# Side-chain swaps in an antibody Fv against ribosomal protein bS20

An arginine on a lysine-rich helix marked the middle of the site on bacterial small ribosomal subunit protein bS20. None of the binders described here was made or assayed, so every structure and binding effect is a prediction.

Target sequence: MPNIQSAKKRMRQNEKRRVHNKSIKSAVKTHVKNFLSLVEKGEAEQAKKELPVVTSQLDKAWQKGLYHKNYVARKKSSLHKKLNNMAAAE

Starting Fv: VH: EVQLVQSGAEVKKPGSSVKVSCKASGGTDDYFAVSWVRQAPGQGLEWMGAIDTDDGFTNYAQKFQGRVTITADESTSTAYMELSSLRSEDTAVYYCARADEDRETLAYWGQGTLVTVSS VL: NFMLTQPHSVSESPGKTVTISCTRSSGSIGSFSVQWYQQRPGSAPTTVIYENSKRPSGVPDRFSGSIDSSSNSASLTISGLKTEDEADYYCQSLSDDAYYMIFGGGTKLTVL

In silico complex, binder last:
Amino acid sequence: MPNIQSAKKRMRQNEKRRVHNKSIKSAVKTHVKNFLSLVEKGEAEQAKKELPVVTSQLDKAWQKGLYHKNYVARKKSSLHKKLNNMAAAE
Amino acid sequence: EVQLVQSGAEVKKPGSSVKVSCKASGGTDDYFAVSWVRQAPGQGLEWMGAIDTDDGFTNYAQKFQGRVTITADESTSTAYMELSSLRSEDTAVYYCARADEDRETLAYWGQGTLVTVSS
Amino acid sequence: NFMLTQPHSVSESPGKTVTISCTRSSGSIGSFSVQWYQQRPGSAPTTVIYENSKRPSGVPDRFSGSIDSSSNSASLTISGLKTEDEADYYCQSLSDDAYYMIFGGGTKLTVL
């Protein structure tokens, strides 16, 4: 059974990758929720500073193949519009 | 396997509001987006808006901005679309449709809800 | 933003091949993935093509999708036409700012 060690390594690497990928998606969700909280509180300057952090996390997840390009593009557009609407409403 | 079941047909008067529900069952995904799409008699499909049920983000088509409110209740796996200030041209079948995980493909569709707006 | 223009109707005989076009009026058809939906009378739409050319499970391989950057269009091709393929077909993509879903106007396919 010379390939047993290779199969065990692939299983460990697959599980590590699955856990890592789940943590990336969780980080995206956390940053999105933080941004939304800032918008709800009317904290325009903090929301403006948080937006690049959120979009960076979305791009990271896209590069890992965890989200499709259409989803990431829509999310970014929605986040930018919420920030812009906040500024217009004053 | 996701199944979407919508609330029943409604008859409404102009100027009133309607709220259509869309209950999902059978899915275990970490993430869902629910779109609302309507179709007037003999017409094509018209996207109204969407909500990400995980974090509550909403997107609305400009035509419906200010008249449509899309919400979700995660505890019941139910999304809602409320359309206010109804007019006769709002007579249509209203569909909810769920995007497949991580995608903007409308993979699952509800059966449709006929809303008739008449005097 | 832009329109996705489809022919209002197309017809063809059983066993033949039909192509339904979906032309984007401005910007690039390749900016976002194109989906195709089939809607039989009285029924909700179903997906026949997603991500430009992929078929969901259960969709026959005689359904195919493609993108042509030179004509700025997507195409749905149905070979070996069957009478059950008679339906309305819609293409769909995203607006330039990715905020809206945009549907084509729909094409009525008649199989004669």
């Amino acid at each position: 059974m010379p390939n047993i060690q290779s199969a065990k390594k692939r299983m460990r690497q697959n599980e590590k990758r699955r856990v890592h990928n789940k943590s990336i998606k969780s980080a995206v969700k956390t940053h999105v929720k933080n941004f939304l909280s800032l918008v709800e509180k009317g904290e325009a300057e903090q929301a403006k500073k948080e937006l690049p952090v959120v979009t960076s996390q979305l791009d990271k997840a896209w590069q890992k193949g965890l989200y499709h390009k259409n989803y990431v593009a829509r999310k970014k557009s929605s986040l930018h519009k919420k920030l812009n609407n906040m500024a217009a409403a004053e | 396997e996701v199944q979407l079941v919508q609330s029943g047909a409604e008859v409404k008067k102009p100027g009133s509001s309607v709220k259509v529900s869309c209950k999902a069952s059978g899915g275990t995904d970490d993430y869902f987006a629910v779109s609302w799409v309507r179709q007037a008699p003999g017409q094509g499909l018209e996207w109204m808006g969407a909500i990400d049920t995980d974090d509550g983000f909403t997107n609305y088509a400009q035509k419906f901005q200010g008249r449509v409110t899309i919400t979700a209740d995660e505890s019941t796996s139910t999304a809602y679309m409320e359309l206010s200030s109804l007019r006769s041209e709002d007579t249509a079948v209203y569909y909810c449709a769920r995007a497949d995980e991580d995608r903007e493909t409308l993979a699952y569709w509800g059966q449709g809800t006929l809303v008739t707006v008449s005097s | 933003n832009f329109m996705l223009t489809q022919p209002h109707s197309v017809s063809e005989s059983p066993g033949k091949t039909v192509t339904i076009s979906c032309t984007r009026s401005s910007g690039s058809i390749g900016s976002f993935s194109v989906q195709w939906y089939q809607q039989r009378p009285g029924s909700a739409p179903t997906t026949v093509i997603y991500e430009n050319s992929k078929r969901p499970s259960g969709v026959p391989d005689r359904f195919s999708g493609s993108i042509d950057s030179s004509s700025n269009s997507a195409s749905l091709t149905i070979s070996g036409l069957k009478t059950e393929d008679e339906a309305d077909y819609y293409c769909q993509s995203l607006s330039d700012d990715a905020y809206y879903m945009i549907f084509g106007g729909g094409t009525k396919l008649t199989v004669l």

Binder residues carry H: for the heavy chain or L: for the light chain, and target residues have no prefix. Numbering runs sequentially along each chain, without an antibody scheme.

In the starting model, that arginine, Arg74, formed salt bridges with H:Asp52 and H:Glu104, while its neighbour Lys75 paired with H:Asp52 and H:Asp55. CDR-H3 reached the target loop around His68, and the light chain followed the helix from Lys69 to Lys81. Each design was compared with the baseline, meaning the best design so far, which was initially this Fv.

Design 1. The H:D52N mutant was predicted to bind bS20 less avidly than the baseline. In CDR-H2, H:Asp52 had bridged both Arg74 and Lys75. Asparagine has nearly the same shape but no charge, so the loss of those ion pairs was the likely cause, although the mutant could not be placed reliably on the target. The aspartate stayed.

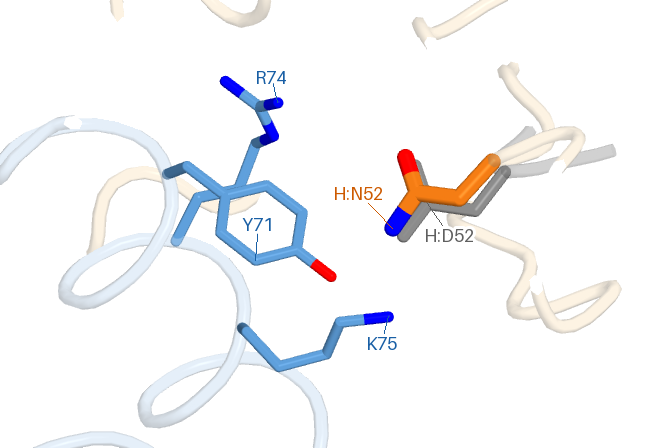
H:D52N beside Tyr71, Arg74 and Lys75, with the old side chain gray, the new one orange and target residues blue. Dashes in these pictures mark polar contacts in a single prediction; the description keeps to bonds found in a majority of the models.

Design 2. Introduced into CDR-L3, L:L94Y compromised the predicted affinity. L:Leu94 had rested against Asn70, and the larger, more rigid tyrosine may not have fitted that space. No dependable pose emerged to check this idea, and the swap was dropped.

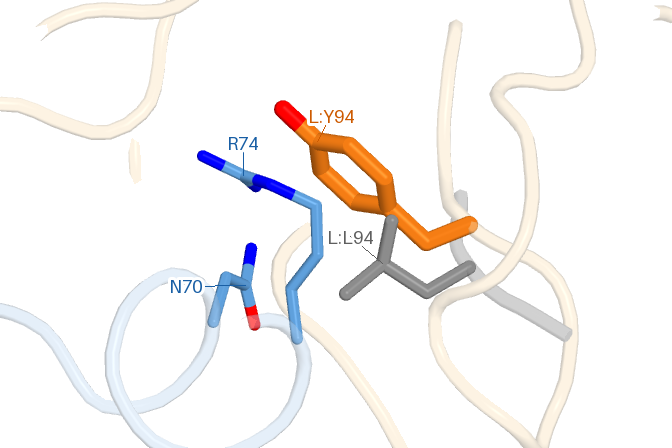
L:L94Y shown with target Asn70 and Arg74.

Design 3. After H:E104Y and L:D97Q together, the modelled interface was plausibly less stable. H:Glu104 in CDR-H3 had lain against Asn70, Tyr71 and Arg74, forming a salt bridge with the arginine. L:Asp97 in CDR-L3 had paired with Lys81 and hydrogen-bonded to Ser77 through its backbone. Removing two acids opposite a basic surface may have been costly, but the new geometry was uncertain and neither swap could be blamed alone. Neither was kept.

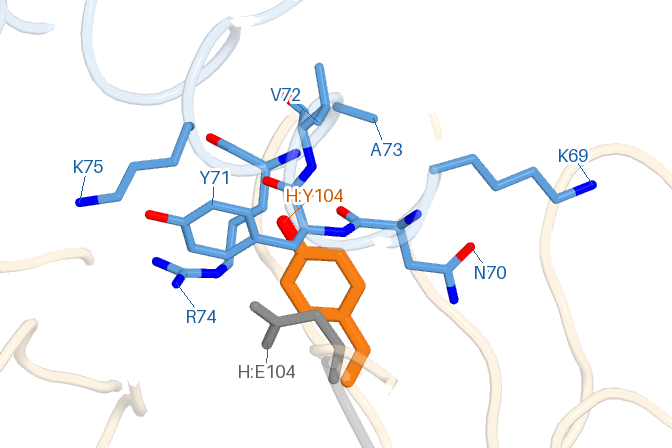
H:E104Y, with the variant laid onto the earlier pose beside target residues Lys69 through Lys75.

Design 4. The pair H:Y31K and L:D97Y was computed to be roughly affinity-neutral. H:Tyr31 in CDR-H1 had touched Tyr71 and hydrogen-bonded to Arg74, whereas the lysine found no lasting partner. The Fv adopted a different pose, in which L:Tyr97 left Ser77 and Lys81 for Asn21, Lys22, Lys25 and Tyr67, with hydrogen bonds to the backbone of Asn21, Lys22 and Leu66. A similar outcome thus concealed a different arrangement. The starting Fv remained the baseline.

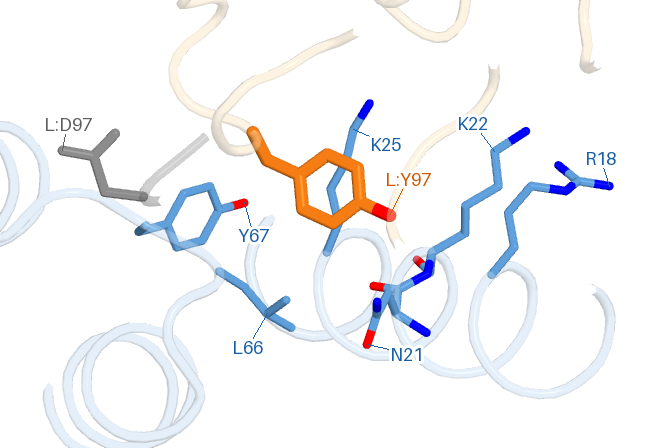
L:D97Y near Asn21, Lys22, Lys25, Leu66 and Tyr67, with the old binder laid onto the new pose.

Design 5. The L:Y99L mutant was expected to bind more avidly than the baseline. In CDR-L3, the tyrosine had covered Ser77, Ser78 and Lys81, while leucine met only the serines. The pose shifted: H:Asp54 gained a hydrogen bond to Tyr71 and a salt bridge to Lys75, and the H:Glu101 backbone bonded to Arg74. Meanwhile H:Phe57 left Lys75, and H:Glu104 and L:Phe32 left Asn70. The smaller nonpolar side chain may have let the Fv settle better against the helix. L:Y99L was carried forward.

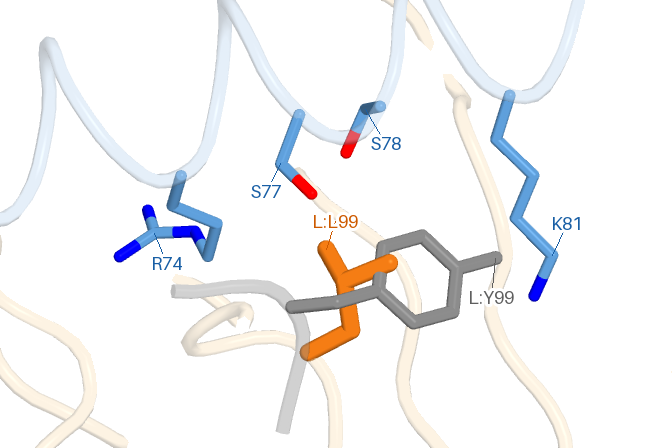
L:Y99L shown with target Arg74, Ser77, Ser78 and Lys81.

Design 6. Placed in CDR-H2, H:F57Y roughly conserved the predicted affinity. The ring still lay on Ser78 and Lys82, and now reached Lys81 too. With a shift in pose, H:Asp102 engaged Lys25, Tyr67 and the His68 backbone, but H:Asp54 and H:Glu101 lost their new hydrogen bonds and H:Asp55 parted from Val32. The gains and losses appeared to cancel, and the baseline stood.

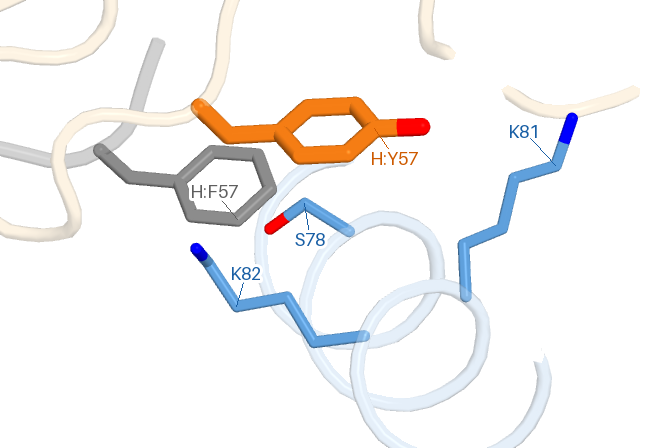
H:F57Y beside target Ser78, Lys81 and Lys82.

Design 7. The modelled interface after H:D102N was plausibly as stable as before. In the baseline, this CDR-H3 aspartate leaned on His68 and Asn70 without forming a salt bridge. Asparagine retained His68, while H:Glu104 and L:Phe32 returned to Asn70. This was the same chemical change as in design 1, perhaps tolerated here because the charge had no direct partner. The swap was not adopted.

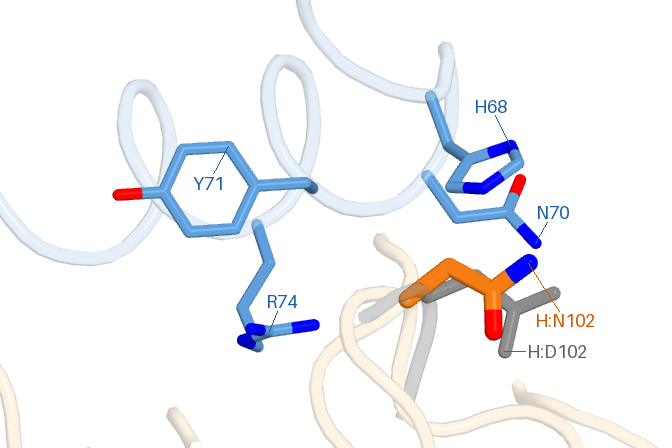
H:D102N among target His68, Asn70, Tyr71 and Arg74.

Design 8. The prediction for L:L99D was strongly affinity-reducing. Leucine had supplied a nonpolar surface against Ser77 and Ser78, and the aspartate variant yielded no trustworthy complex. An acid might seem a natural match for so basic a target, but a short carboxylate probably packed poorly here and was costly to strip of water. Leucine was retained.

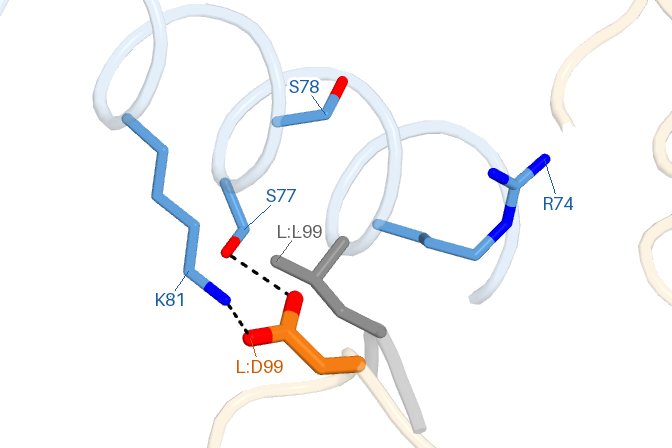
L:L99D shown with target Arg74, Ser77, Ser78 and Lys81.

Design 9. The L:L99K mutant was predicted to bind far less avidly than the baseline. What replaced the leucine's contacts with Ser77 and Ser78 was unclear, since the pose was unresolved. Repulsion from Arg74 and Lys81 may have contributed, but with both signs of charge faring badly, the simpler inference was that this position preferred an uncharged, hydrophobic group. The baseline was unchanged.

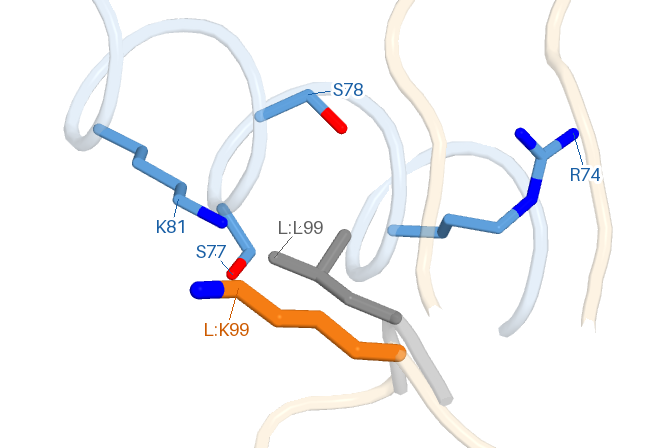
L:L99K shown with target Arg74, Ser77, Ser78 and Lys81.

Design 10. Introduced into CDR-H1, H:Y31F left the computed affinity about the same. The tyrosine had rested on Tyr71, whereas phenylalanine made no persistent contact. The pose moved much as in design 6, giving up the same contacts at H:Asp54, H:Asp55 and H:Glu101, while H:Phe57 reached Lys81 and H:Asp102 bonded to Lys25 and the His68 backbone. The hydroxyl seemed dispensable, but the swap offered no advantage and was set aside.

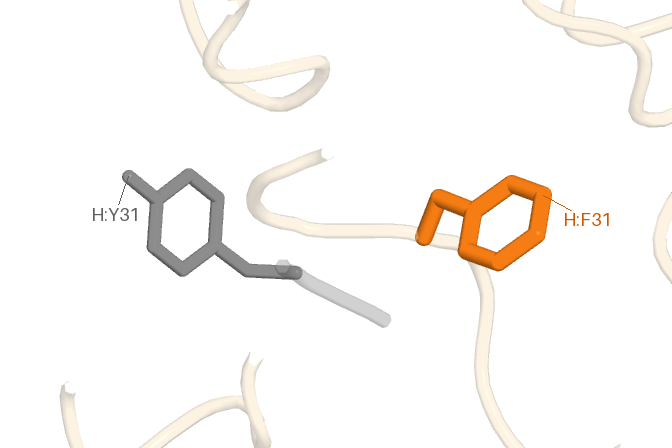
H:Y31F, with the old binder laid onto the new pose and no target residue near enough to draw.

Design 11. After H:F57I, the modelled interface was plausibly more stable. Isoleucine preserved the ring's contacts with Ser78 and Lys82 and added Leu36, which phenylalanine had touched in the starting pose but not in the baseline. H:Glu104 also settled onto Asn70, Tyr71 and Arg74, although the H:Asp54 and H:Glu101 hydrogen bonds and the contact of H:Asp55 with Val32 disappeared. A branched aliphatic group may have suited this partly nonpolar patch better than either aromatic ring. H:F57I joined L:Y99L in the baseline.

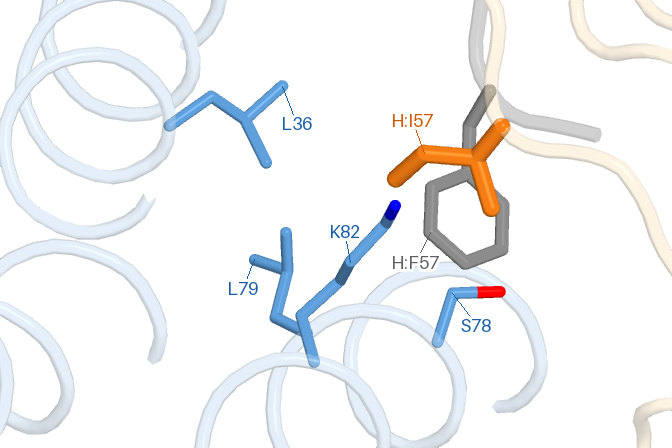
H:F57I among target Leu36, Ser78, Leu79 and Lys82.

Design 12. H:Y31N came out as approximately affinity-neutral in the prediction. The tyrosine by now only grazed Lys29, and asparagine made similarly faint contact with Lys25, Tyr67 and Tyr71. Elsewhere, H:Glu104 lost its hold on Tyr71 and Arg74, salt bridge included. H:Arg103 moved against Arg74 despite their like charges, and H:Asp54 regained its hydrogen bond to Tyr71. These contacts did not readily explain the even result. The swap was left out.

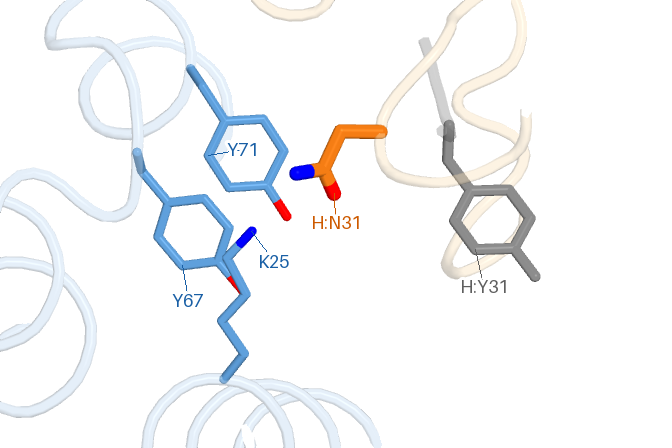
H:Y31N near Lys25, Tyr67 and Tyr71, with the old binder laid onto the new pose.

Design 13. The H:D52N mutant, now made on the updated baseline, was expected to bind less avidly. This time the change could be inspected: salt bridges to Arg74 and Lys75 gave way to hydrogen bonding with Arg74 alone. Together with design 1, this suggested that a neutral amide could not stand in for a carboxylate facing two cations. H:Asp52 was kept.

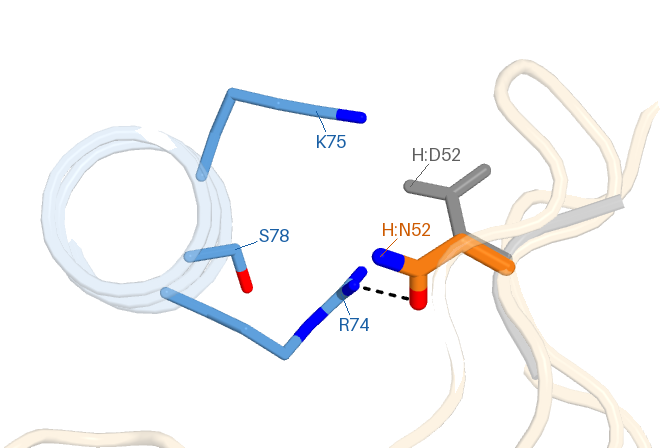
H:D52N beside target Arg74, Lys75 and Ser78.

Design 14. Introduced together, H:D52R and L:S31E severely compromised the predicted affinity. The first put a long cation where aspartate had paired with Arg74 and Lys75. The second altered a CDR-L1 serine whose backbone had hydrogen-bonded to Lys69. Charge repulsion was a reasonable suspect, but no reliable structure resulted and the share due to L:S31E could not be separated. Both were discarded.

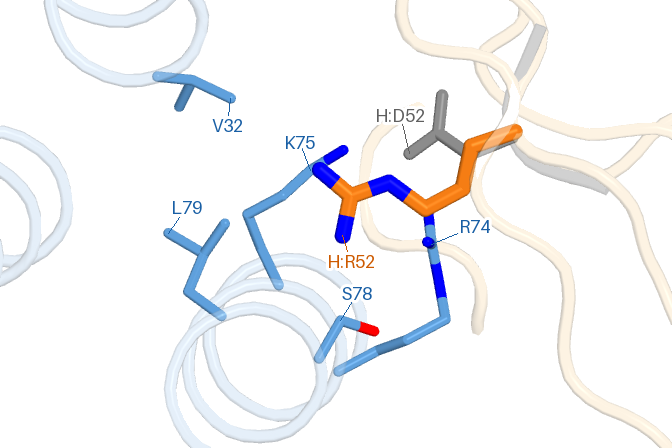
H:D52R near Val32, Arg74, Lys75, Ser78 and Leu79, with the variant laid onto the earlier pose.

Design 15. With H:Y31A, the computed interface was plausibly about as stable as the baseline's. Alanine brushed Lys29 just as tyrosine had, and H:Glu104 lost its packing against Arg74. That the whole ring could go with so little effect suggested that it contributed little in this setting. The baseline kept its tyrosine.

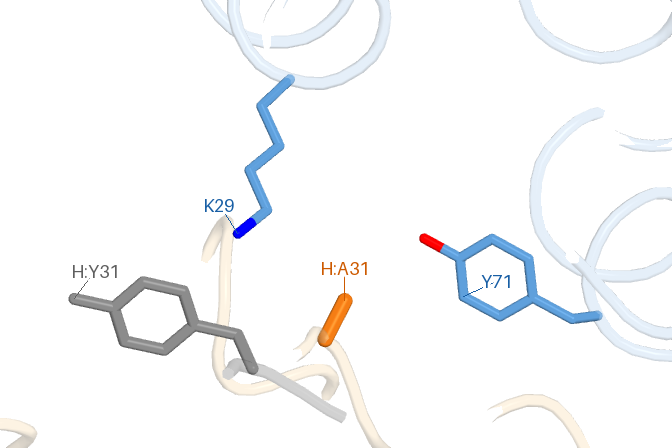
H:Y31A shown with target Lys29 and Tyr71.

Design 16. The combination of H:T53L and H:E101G was predicted to be affinity-enhancing. Neither threonine nor leucine at H:53, in CDR-H2, held a steady contact with bS20. In CDR-H3, H:Glu101 had only skimmed Lys25, and glycine had no regular partner, so direct contacts did not explain the gain. Altered loop shape or flexibility was a possibility, but neither swap was tried alone. Both were carried forward.

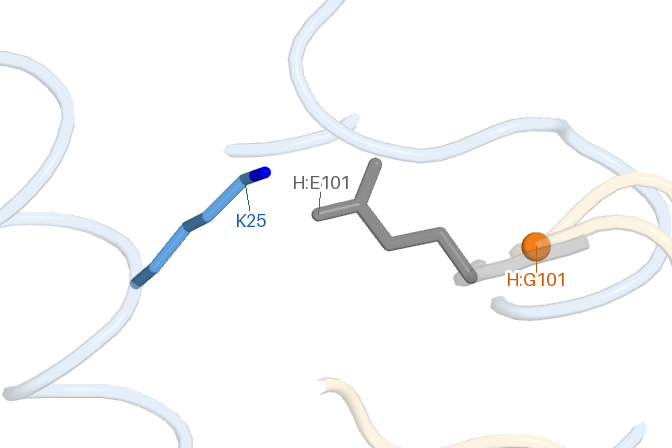
H:E101G shown with target Lys25.

Design 17. After H:D52S and L:A98L, the modelled interface was plausibly less stable. Serine gave up the aspartate's salt bridges to Arg74 and Lys75 and scarcely reached the lysine. In CDR-L3, leucine lay on Ala73 and Arg74 as alanine had. H:Asp54 gained a hydrogen bond to Tyr71, but H:Arg103, H:Glu104 and L:Phe32 lost contacts with Asn70, Tyr71 and Ala73, respectively. The missing carboxylate fitted the earlier results at H:52, though a cost from the bulkier leucine could not be excluded. Neither swap was kept.

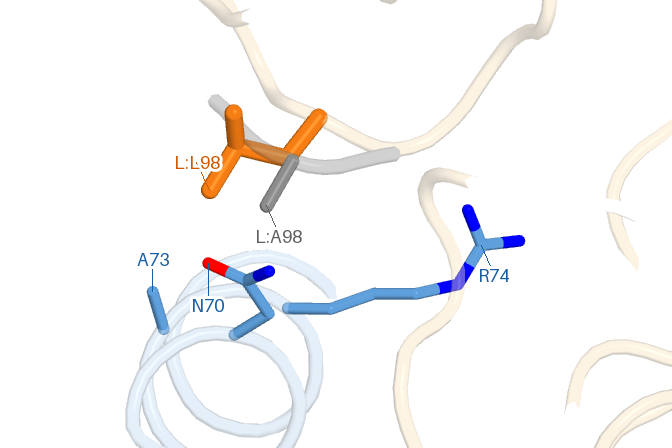
L:A98L beside target Asn70, Ala73 and Arg74.

The best overall was design 16, which carried L:Y99L, H:F57I, H:T53L and H:E101G. It was predicted to bind far better than the starting Fv, with a confidently modelled interface.

Final Fv: VH: EVQLVQSGAEVKKPGSSVKVSCKASGGTDDYFAVSWVRQAPGQGLEWMGAIDLDDGITNYAQKFQGRVTITADESTSTAYMELSSLRSEDTAVYYCARADGDRETLAYWGQGTLVTVSS VL: NFMLTQPHSVSESPGKTVTISCTRSSGSIGSFSVQWYQQRPGSAPTTVIYENSKRPSGVPDRFSGSIDSSSNSASLTISGLKTEDEADYYCQSLSDDALYMIFGGGTKLTVL

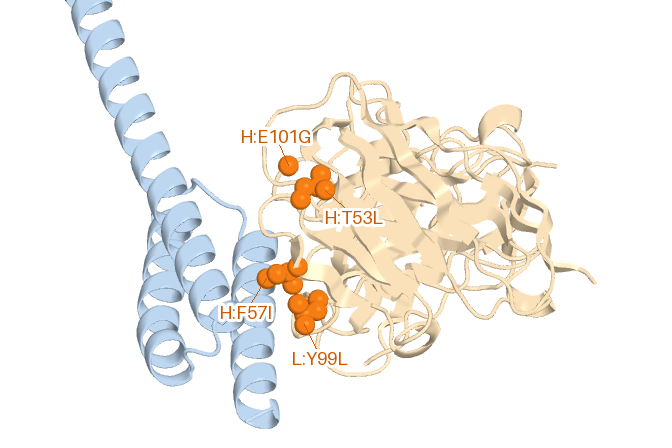
The whole final complex, with bS20 pale blue, the Fv pale orange and side chains that differ from the start as orange spheres.

The predictions favored acidic side chains around Arg74 and Lys75. The clearest case was H:Asp52, which bridged both, and every design that replaced it fared worse. H:Asp55 and H:Glu104 completed the final charge network, though neither was swapped alone. Nearby, CDR-H3 covered Tyr67, His68 and Tyr71, while L:Phe32, L:Leu94 and L:Ala98 lined the helix around Asn70 and Ala73.

Around Ser78, the models preferred medium-sized aliphatic groups to aromatic rings: leucine at L:99 against Ser77 and Ser78, and isoleucine at H:57 against Leu36, Ser78 and Lys82. They also favored H:Leu53 with H:Gly101, as a pair and for no evident reason of contact. H:31 tolerated varied side chains, and H:102 accepted an amide. The predictions argued against neutralizing or reversing the charge at H:52, against tyrosine at L:94, and against removing the acids at H:104 and L:97 together. They strongly disfavored either charge at L:99, even an acid facing this very basic target.